Scientist: The target is a PhnB-like domain-containing protein from Eubacteriales: MSVSVIPYLSFEGNCEEAVRLYAEIFGGKTLYLSRWSELSAKYPAQVGKIMHVEFLVGNTRMGAGDSFDRKGTHANIKLMVHMDDPQKAADTCGLLSQGGCEISPLQPHPAPDDGGMGALIEDRFGYRWIITCPNPDKR

The starting design is a 64-residue minibinder: SFKFSSKAKNFEDQMKELKEYFEELLAELVNDGEPTEEDEELFLEYQAQAQRIVDRYLKALEAQ

In silico complex, binder last:
């Protein structure tokens, strides 16, 4: 018996934009996608939006969709991404913060953990990311 | 309690049958033009079942 945990992200109509952005930044691919289409008479506002998508962010499997109810909070859960290249980490922080917010800039961890750096970014969809990388001044 | 027909043998057919099943259930629910809690519960069940199908597909690819 095995157990796995998969993040599932809800959106209010911009799920496709978000998944494209994440694929652009982190790499990965779409595994399955379906759209709201046959239910347009009942839910005209949903037509063309993502009913369900499963995709990879890098090598991590995730799910997402444009849901009816979106009023939950994102602040208590963060997606952590480690990048081996500090320049890629810095570029990633810049791209994620567009339309969003840099909560904590990419900076060394407090000693004695200052061999690594971290940032906390809220993207324009309201999801929060911890971006980590090696500290180039301590390698 | 969704079950595939005996004809749904591949990933694409299974995803199609799942989607058609939940579309039919949603179309049978009566509401005043806004999603209800019951509509949302059916949608969440569709998402959970779709995730299980994708999981089995990926595991089958990995076992090759």
């Amino acid at each position: 018996m095995s157990v796995s945990v998969i993040p599932y992200l809800s959106f209010e109509g911009n799920c496709e934009e978000a998944v494209r952005l994440y694929a652009e930044i982190f790499g990965g691919k779409t595994l399955y996608l379906s759209r709201w289409s046959e239910l347009s008479a009942k839910y005209p506002a949903q037509v063309g939006k993502i009913m369900h998508v499963e995709f990879l962010v890098g090598n991590t499997r995730m799910g997402a969709g444009d849901s009816f109810d979106r009023k939950g909070t994102h602040a208590n859960i963060k997606l952590m991404v480690h990048m081996d290249d500090p320049q890629k980490a810095a570029d990633t922080c810049g791209l994620l913060s567009q339309g969003g917010c840099e909560i904590s800039p990419l900076q060394p961890h407090p000693a004695p953990d200052d061999g690594g750096m971290g940032a906390l970014i809220e993207d324009r969809f309201g999801y929060r990311w911890i971006i980590t990388c090696p500290n180039p001044d301590k390698r | 309690s969704f079950k595939f027909s005996s004809k749904a043998k591949n990933f694409e057919d299974q995803m199609k049958e799942l989607k058609e099943y939940f579309e039919e259930l949603l179309a049978e629910l009566v509401n005043d033009g806004e999603p209800t809690e019951e509509d949302e519960e059916l949608f969440l069940e569709y998402q959970a079942q779709a995730q299980r199908i994708v999981d089995r597909y990926l595991k089958a690819l990995e076992a090759q």

How does it sit?

Colleague: Helix 1 runs past target Tyr32, Ser34 and Leu39, and the following loop meets target Lys42 and Tyr43. Helix 2 crosses the target strands bearing Tyr8, Met51, His52, Glu54 and Arg61. All structures and binding effects here are computed, not measured.

Scientist: What does V54I do in helix 2?

Colleague: Predicted binding is essentially unchanged. Valine rests against target Glu54 and Arg61, while isoleucine reaches Tyr32 and Glu54, apparently an even trade. The starting design remains the current lead.

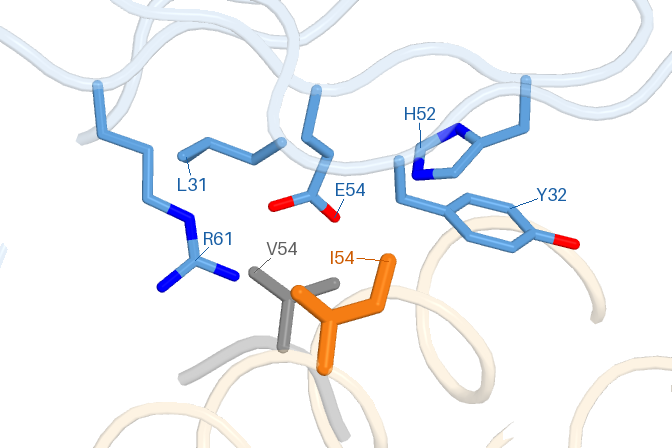
V54I, with the old side chain gray, the new one orange, and target residues including Tyr32, Glu54 and Arg61 blue. Dashes in these pictures mark polar contacts in a single prediction; some don't hold up in repeat predictions, and the text doesn't count them.

Scientist: And L58E, a turn further along?

Colleague: It is predicted to weaken binding. Leucine lies against target Leu31 and Arg61, and the mutant cannot be placed reliably. Losing hydrophobic contact probably outweighs any attraction to the arginine.

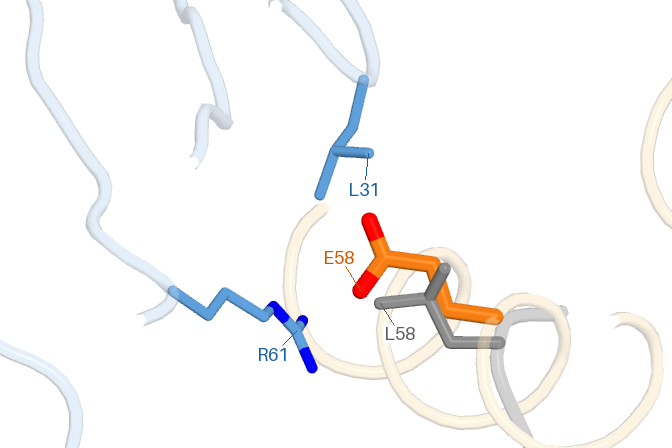
L58E overlaid on the earlier pose, beside target Leu31 and Arg61.

Scientist: What about A27Y in helix 1?

Colleague: Predicted binding is reduced. Alanine just grazes target Leu39. A tyrosine ring may not fit there, though its position is uncertain.

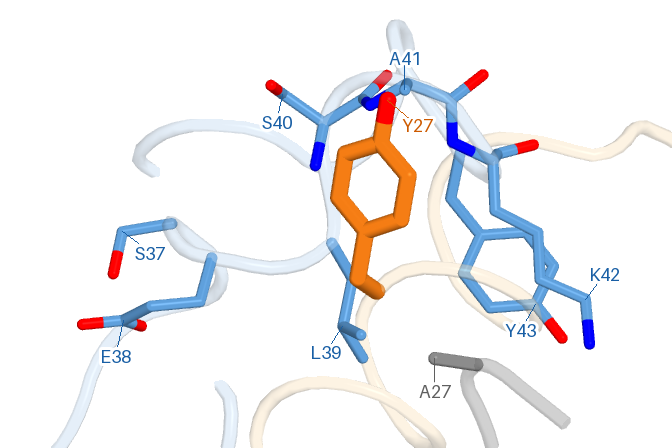
A27Y overlaid on the earlier pose, near target Leu39 and Lys42.

Scientist: And E23M, G33R and K59R together?

Colleague: They reduce predicted binding and leave no dependable pose. Binder Glu23 originally leans on target Leu39, while Gly33 and Lys59 only brush target Lys42 and Ser2. No single mutation can be blamed.

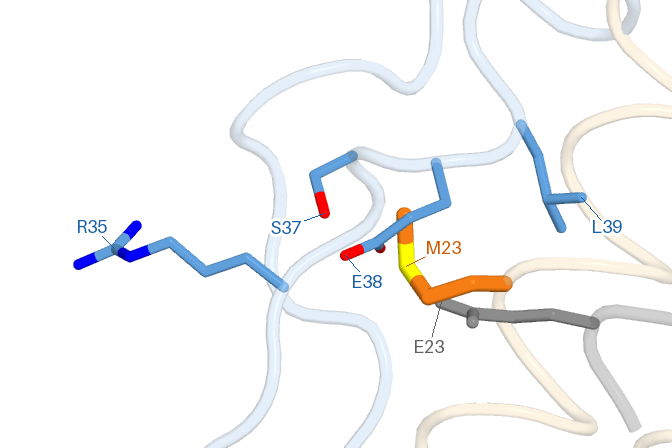
E23M overlaid on the earlier pose, near target Ser37 and Leu39.

Scientist: How do K19F, E40I and Y46M fare?

Colleague: This mutant is predicted to bind more weakly, and its placement is unresolved. Binder Lys19 and Glu40 normally touch target Ser34 and Phe68. Methionine cannot reproduce binder Tyr46's hydrogen bonds to target Tyr32 and Ser34, which may contribute.

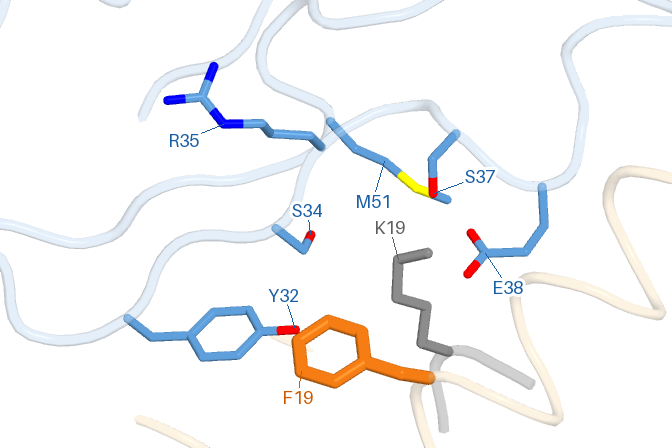
K19F overlaid on the earlier pose, near target Ser34 and Arg35.

Scientist: What happens with Q51S in helix 2?

Colleague: Predicted binding is improved, making this the current lead. Glutamine lies against target Ile6 and Glu54, with backbone hydrogen bonds to Glu54 and Arg61. Serine bonds to both charged residues through its side chain, suggesting that a short hydroxyl, able to donate and accept, suits this pair.

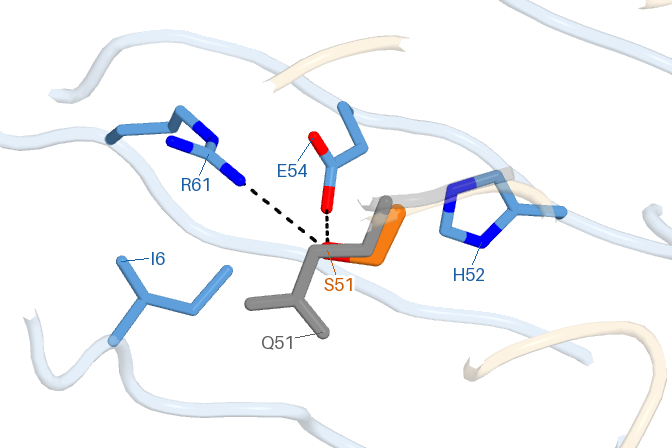
Q51S among target Ile6, Glu54 and Arg61.

Scientist: And L26D in helix 1?

Colleague: Predicted binding drops. Leucine contacts target Trp36 in the current lead, whereas aspartate forms a salt bridge with target Lys42. That probably fails to repay the lost hydrophobic packing, which extends to target Tyr43 and Phe68.

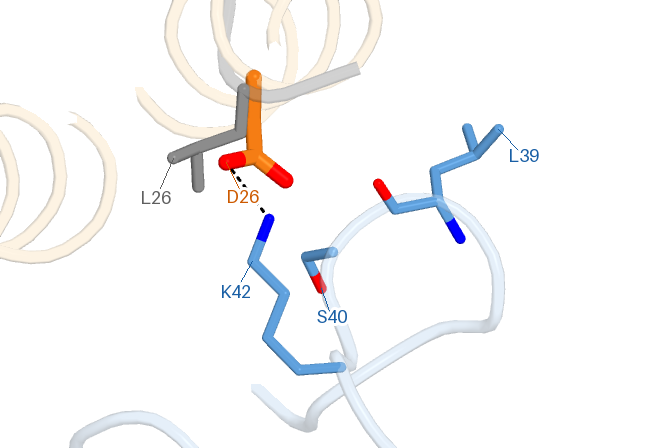
L26D near target Leu39 and Lys42, with the old binder overlaid on the new pose.

Scientist: What about D39Y, Y46I and Q47L in helix 2?

Colleague: Predicted binding is greatly reduced, with no trustworthy pose. The mutations remove binder Asp39's salt bridge to target Lys42, along with the hydrogen bonds from binder Tyr46 and Gln47 to target Ser34 and Tyr8. Any of these losses could matter.

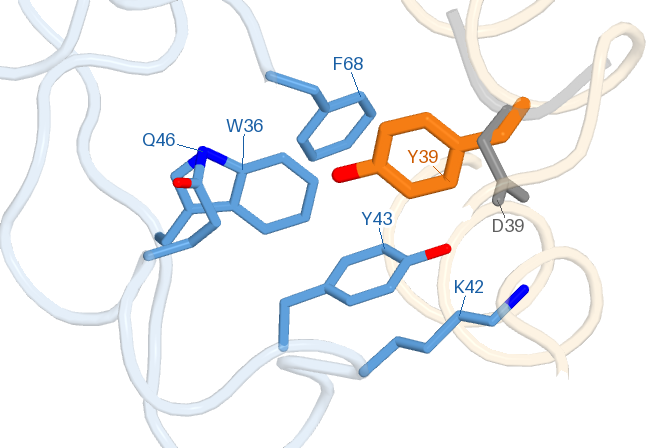
D39Y overlaid on the earlier pose, near target Lys42 and Tyr43.

Scientist: And F43Y, Y46I and K59H?

Colleague: Together they are predicted to weaken binding sharply. Binder Phe43 nestles among target Trp36, Met51, Ser67 and Phe68, and binder Tyr46 covers target Met51 and His52. Adding a hydroxyl to one ring and removing the other may spoil this packing, but the mutant's geometry is uncertain.

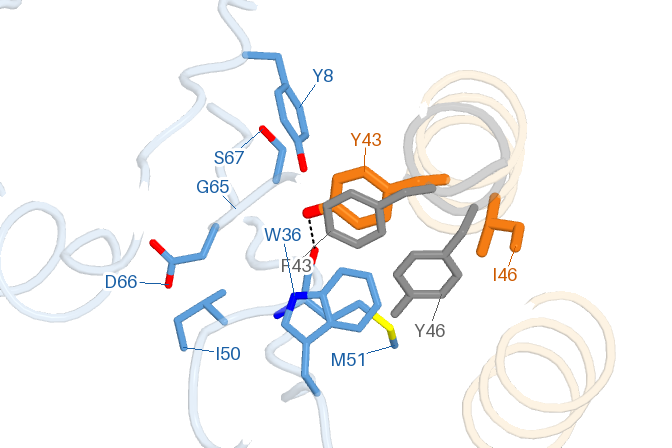
F43Y and Y46I with target Tyr8, Trp36 and Met51.

Scientist: What comes of K19D, E40Y and S51E?

Colleague: A large fall in predicted binding, and no settled pose. Binder Lys19 donates a hydrogen bond to the backbone of target Arg35, which aspartate cannot do. Binder Glu40's contacts with target Phe68 and Arg70 may also change, and the new Glu51 could repel target Glu54.

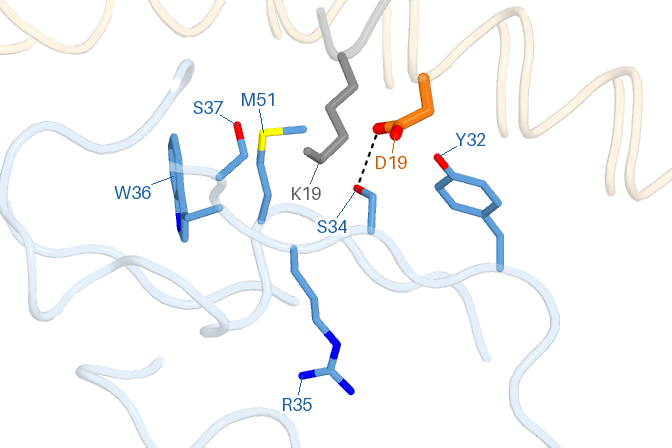
K19D near target Ser34, Arg35 and Met51.

Scientist: How about E40R, L44M and Q47V in helix 2?

Colleague: Predicted binding is greatly improved, and this mutant becomes the current lead. Binder Arg40 keeps the contact with target Phe68, and Met44 skims target Tyr8, where leucine had no steady partner. Binder Val47 gives up glutamine's hydrogen bonds and sits against target Tyr8 and His52. A compact nonpolar group may suit those rings, although the credit belongs to the set.

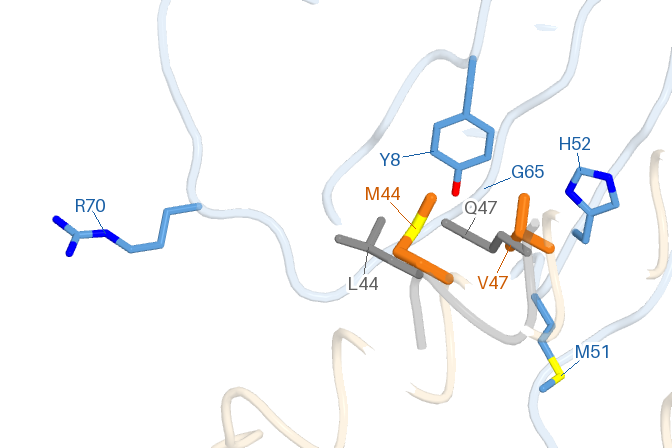
Q47V and L44M near target Tyr8 and His52.

Scientist: What does F43L do?

Colleague: Predicted binding holds about level, so phenylalanine stays. Leucine touches the same target residues, Trp36, Met51, Ser67 and Phe68, suggesting that hydrophobic bulk matters more than aromaticity.

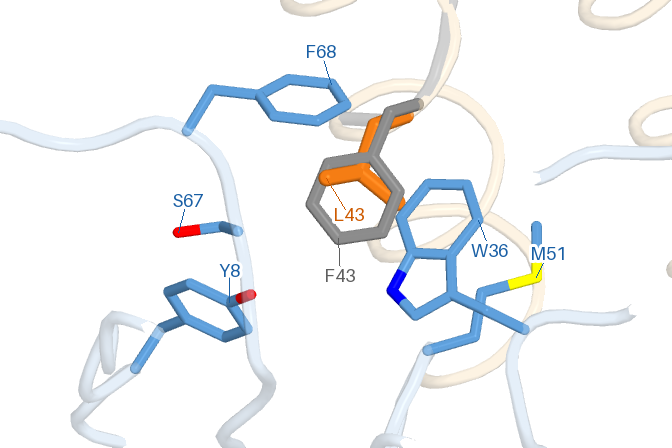
F43L among target Trp36, Met51, Ser67 and Phe68.

Scientist: And E23W?

Colleague: It is predicted to weaken binding severely. In the current lead, glutamate hydrogen-bonds to target Ser37 and Ser40. Tryptophan gives no reliable pose, perhaps because this loop favors a smaller hydrogen-bond acceptor.

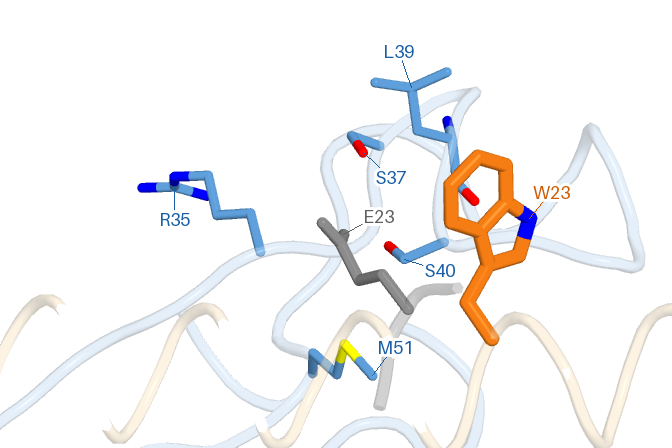
E23W beside target Ser37, Leu39 and Ser40.

Scientist: What about K19H, V47Q and V54L?

Colleague: Predicted binding is much reduced. Histidine keeps lysine's contacts, and leucine adds one with target Arg61. Glutamine regains its hydrogen bond to target Tyr8 but loses valine's contact with His52. Packing against target Leu39 and Lys42 also thins, which may contribute.

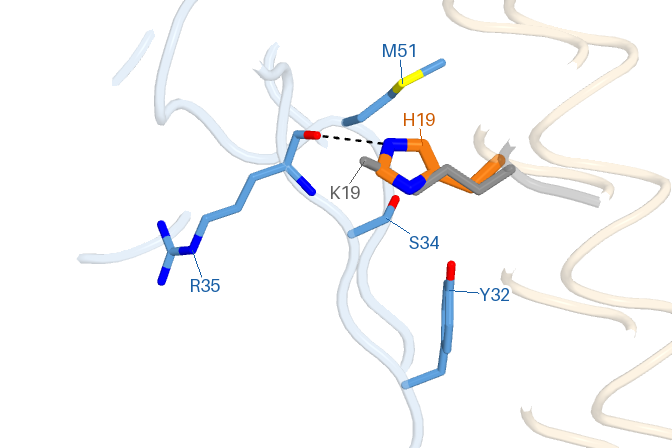
K19H near target Ser34, Arg35 and Met51.

Scientist: And M15L, A27E and V47Q?

Colleague: Predicted binding falls steeply. Leucine keeps methionine's contact with target Tyr32, and glutamate trades target Leu39 for hydrogen bonds to the backbone of Ala41 and Lys42. Glutamine again lacks the target His52 contact. Sharing V47Q with the previous mutant makes it a suspect, but neither isolates it.

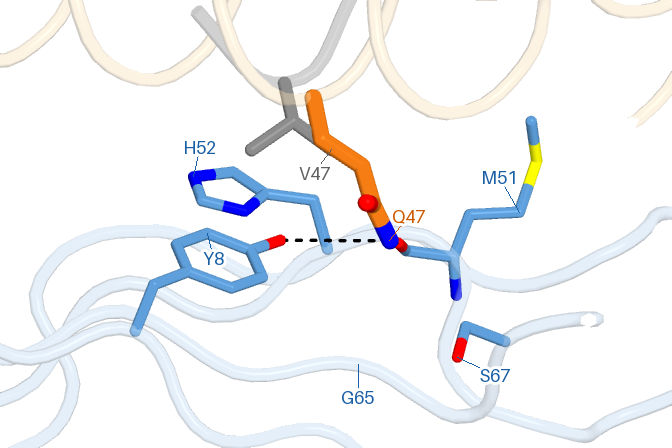
V47Q near target Tyr8, Met51 and His52.

Scientist: How does A50M in helix 2 fare?

Colleague: It greatly reduces predicted binding. Alanine scarcely reaches target Tyr32 and His52, while methionine presses on both. Binder Tyr46 loses its hydrogen bond to the former and Val47 its contact with the latter, so the added bulk probably displaces its neighbors.

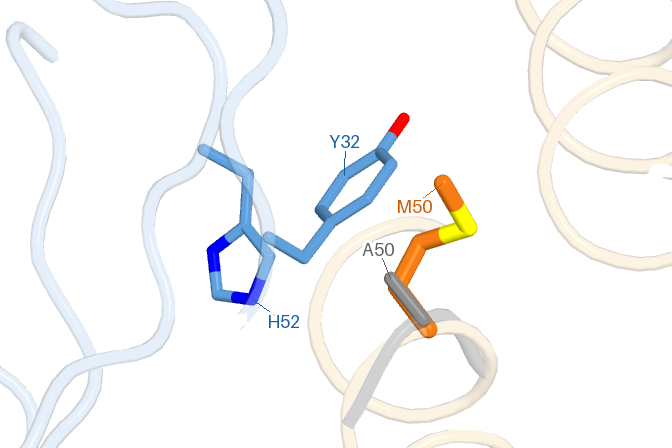
A50M beside target Tyr32 and His52.

Scientist: And V54L alone?

Colleague: Predicted binding barely moves, so valine stays. Both side chains lie against target Leu31 and Glu54. This mutation by itself is therefore unlikely to explain the loss seen alongside K19H and V47Q.

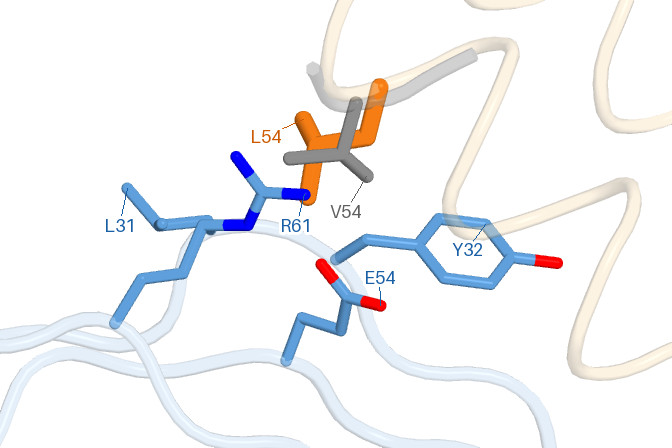
V54L near target Leu31 and Glu54.

Scientist: Which design is best overall?

Colleague: The one carrying E40R, L44M, Q47V and Q51S, with a confidently modelled interface and predicted binding far stronger than at the start: SFKFSSKAKNFEDQMKELKEYFEELLAELVNDGEPTEEDRELFMEYVAQASRIVDRYLKALEAQ

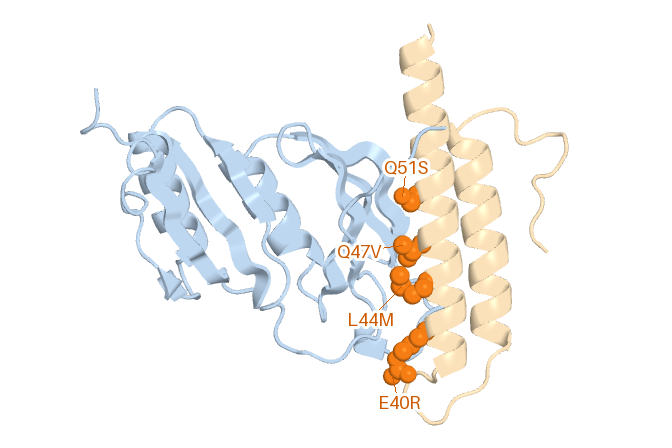
The final complex, with the target pale blue, the binder pale orange and the mutated side chains as orange spheres.

Scientist: So what does this target want from a binder?

Colleague: The predictions favor a largely hydrophobic face on helix 2: phenylalanine or leucine at 43 against target Trp36 and Phe68, tyrosine at 46 bonding to target Tyr32 and Ser34, and valine at 47 against target Tyr8 and His52. The cases for 46 and 47 rest on combined mutations. Binder position 50 does better small, 51 favors serine beside target Glu54, and 54 accepts valine, isoleucine or leucine.

Around that face, they favor keeping binder Leu26 and Leu58, Glu23 for the target's loop serines, and probably Asp39 for target Lys42. They disfavor acidic replacements for those leucines and bulky side chains at 23, 27 or 50. A new salt bridge or extra packing need not improve predicted binding if it costs neighboring contacts.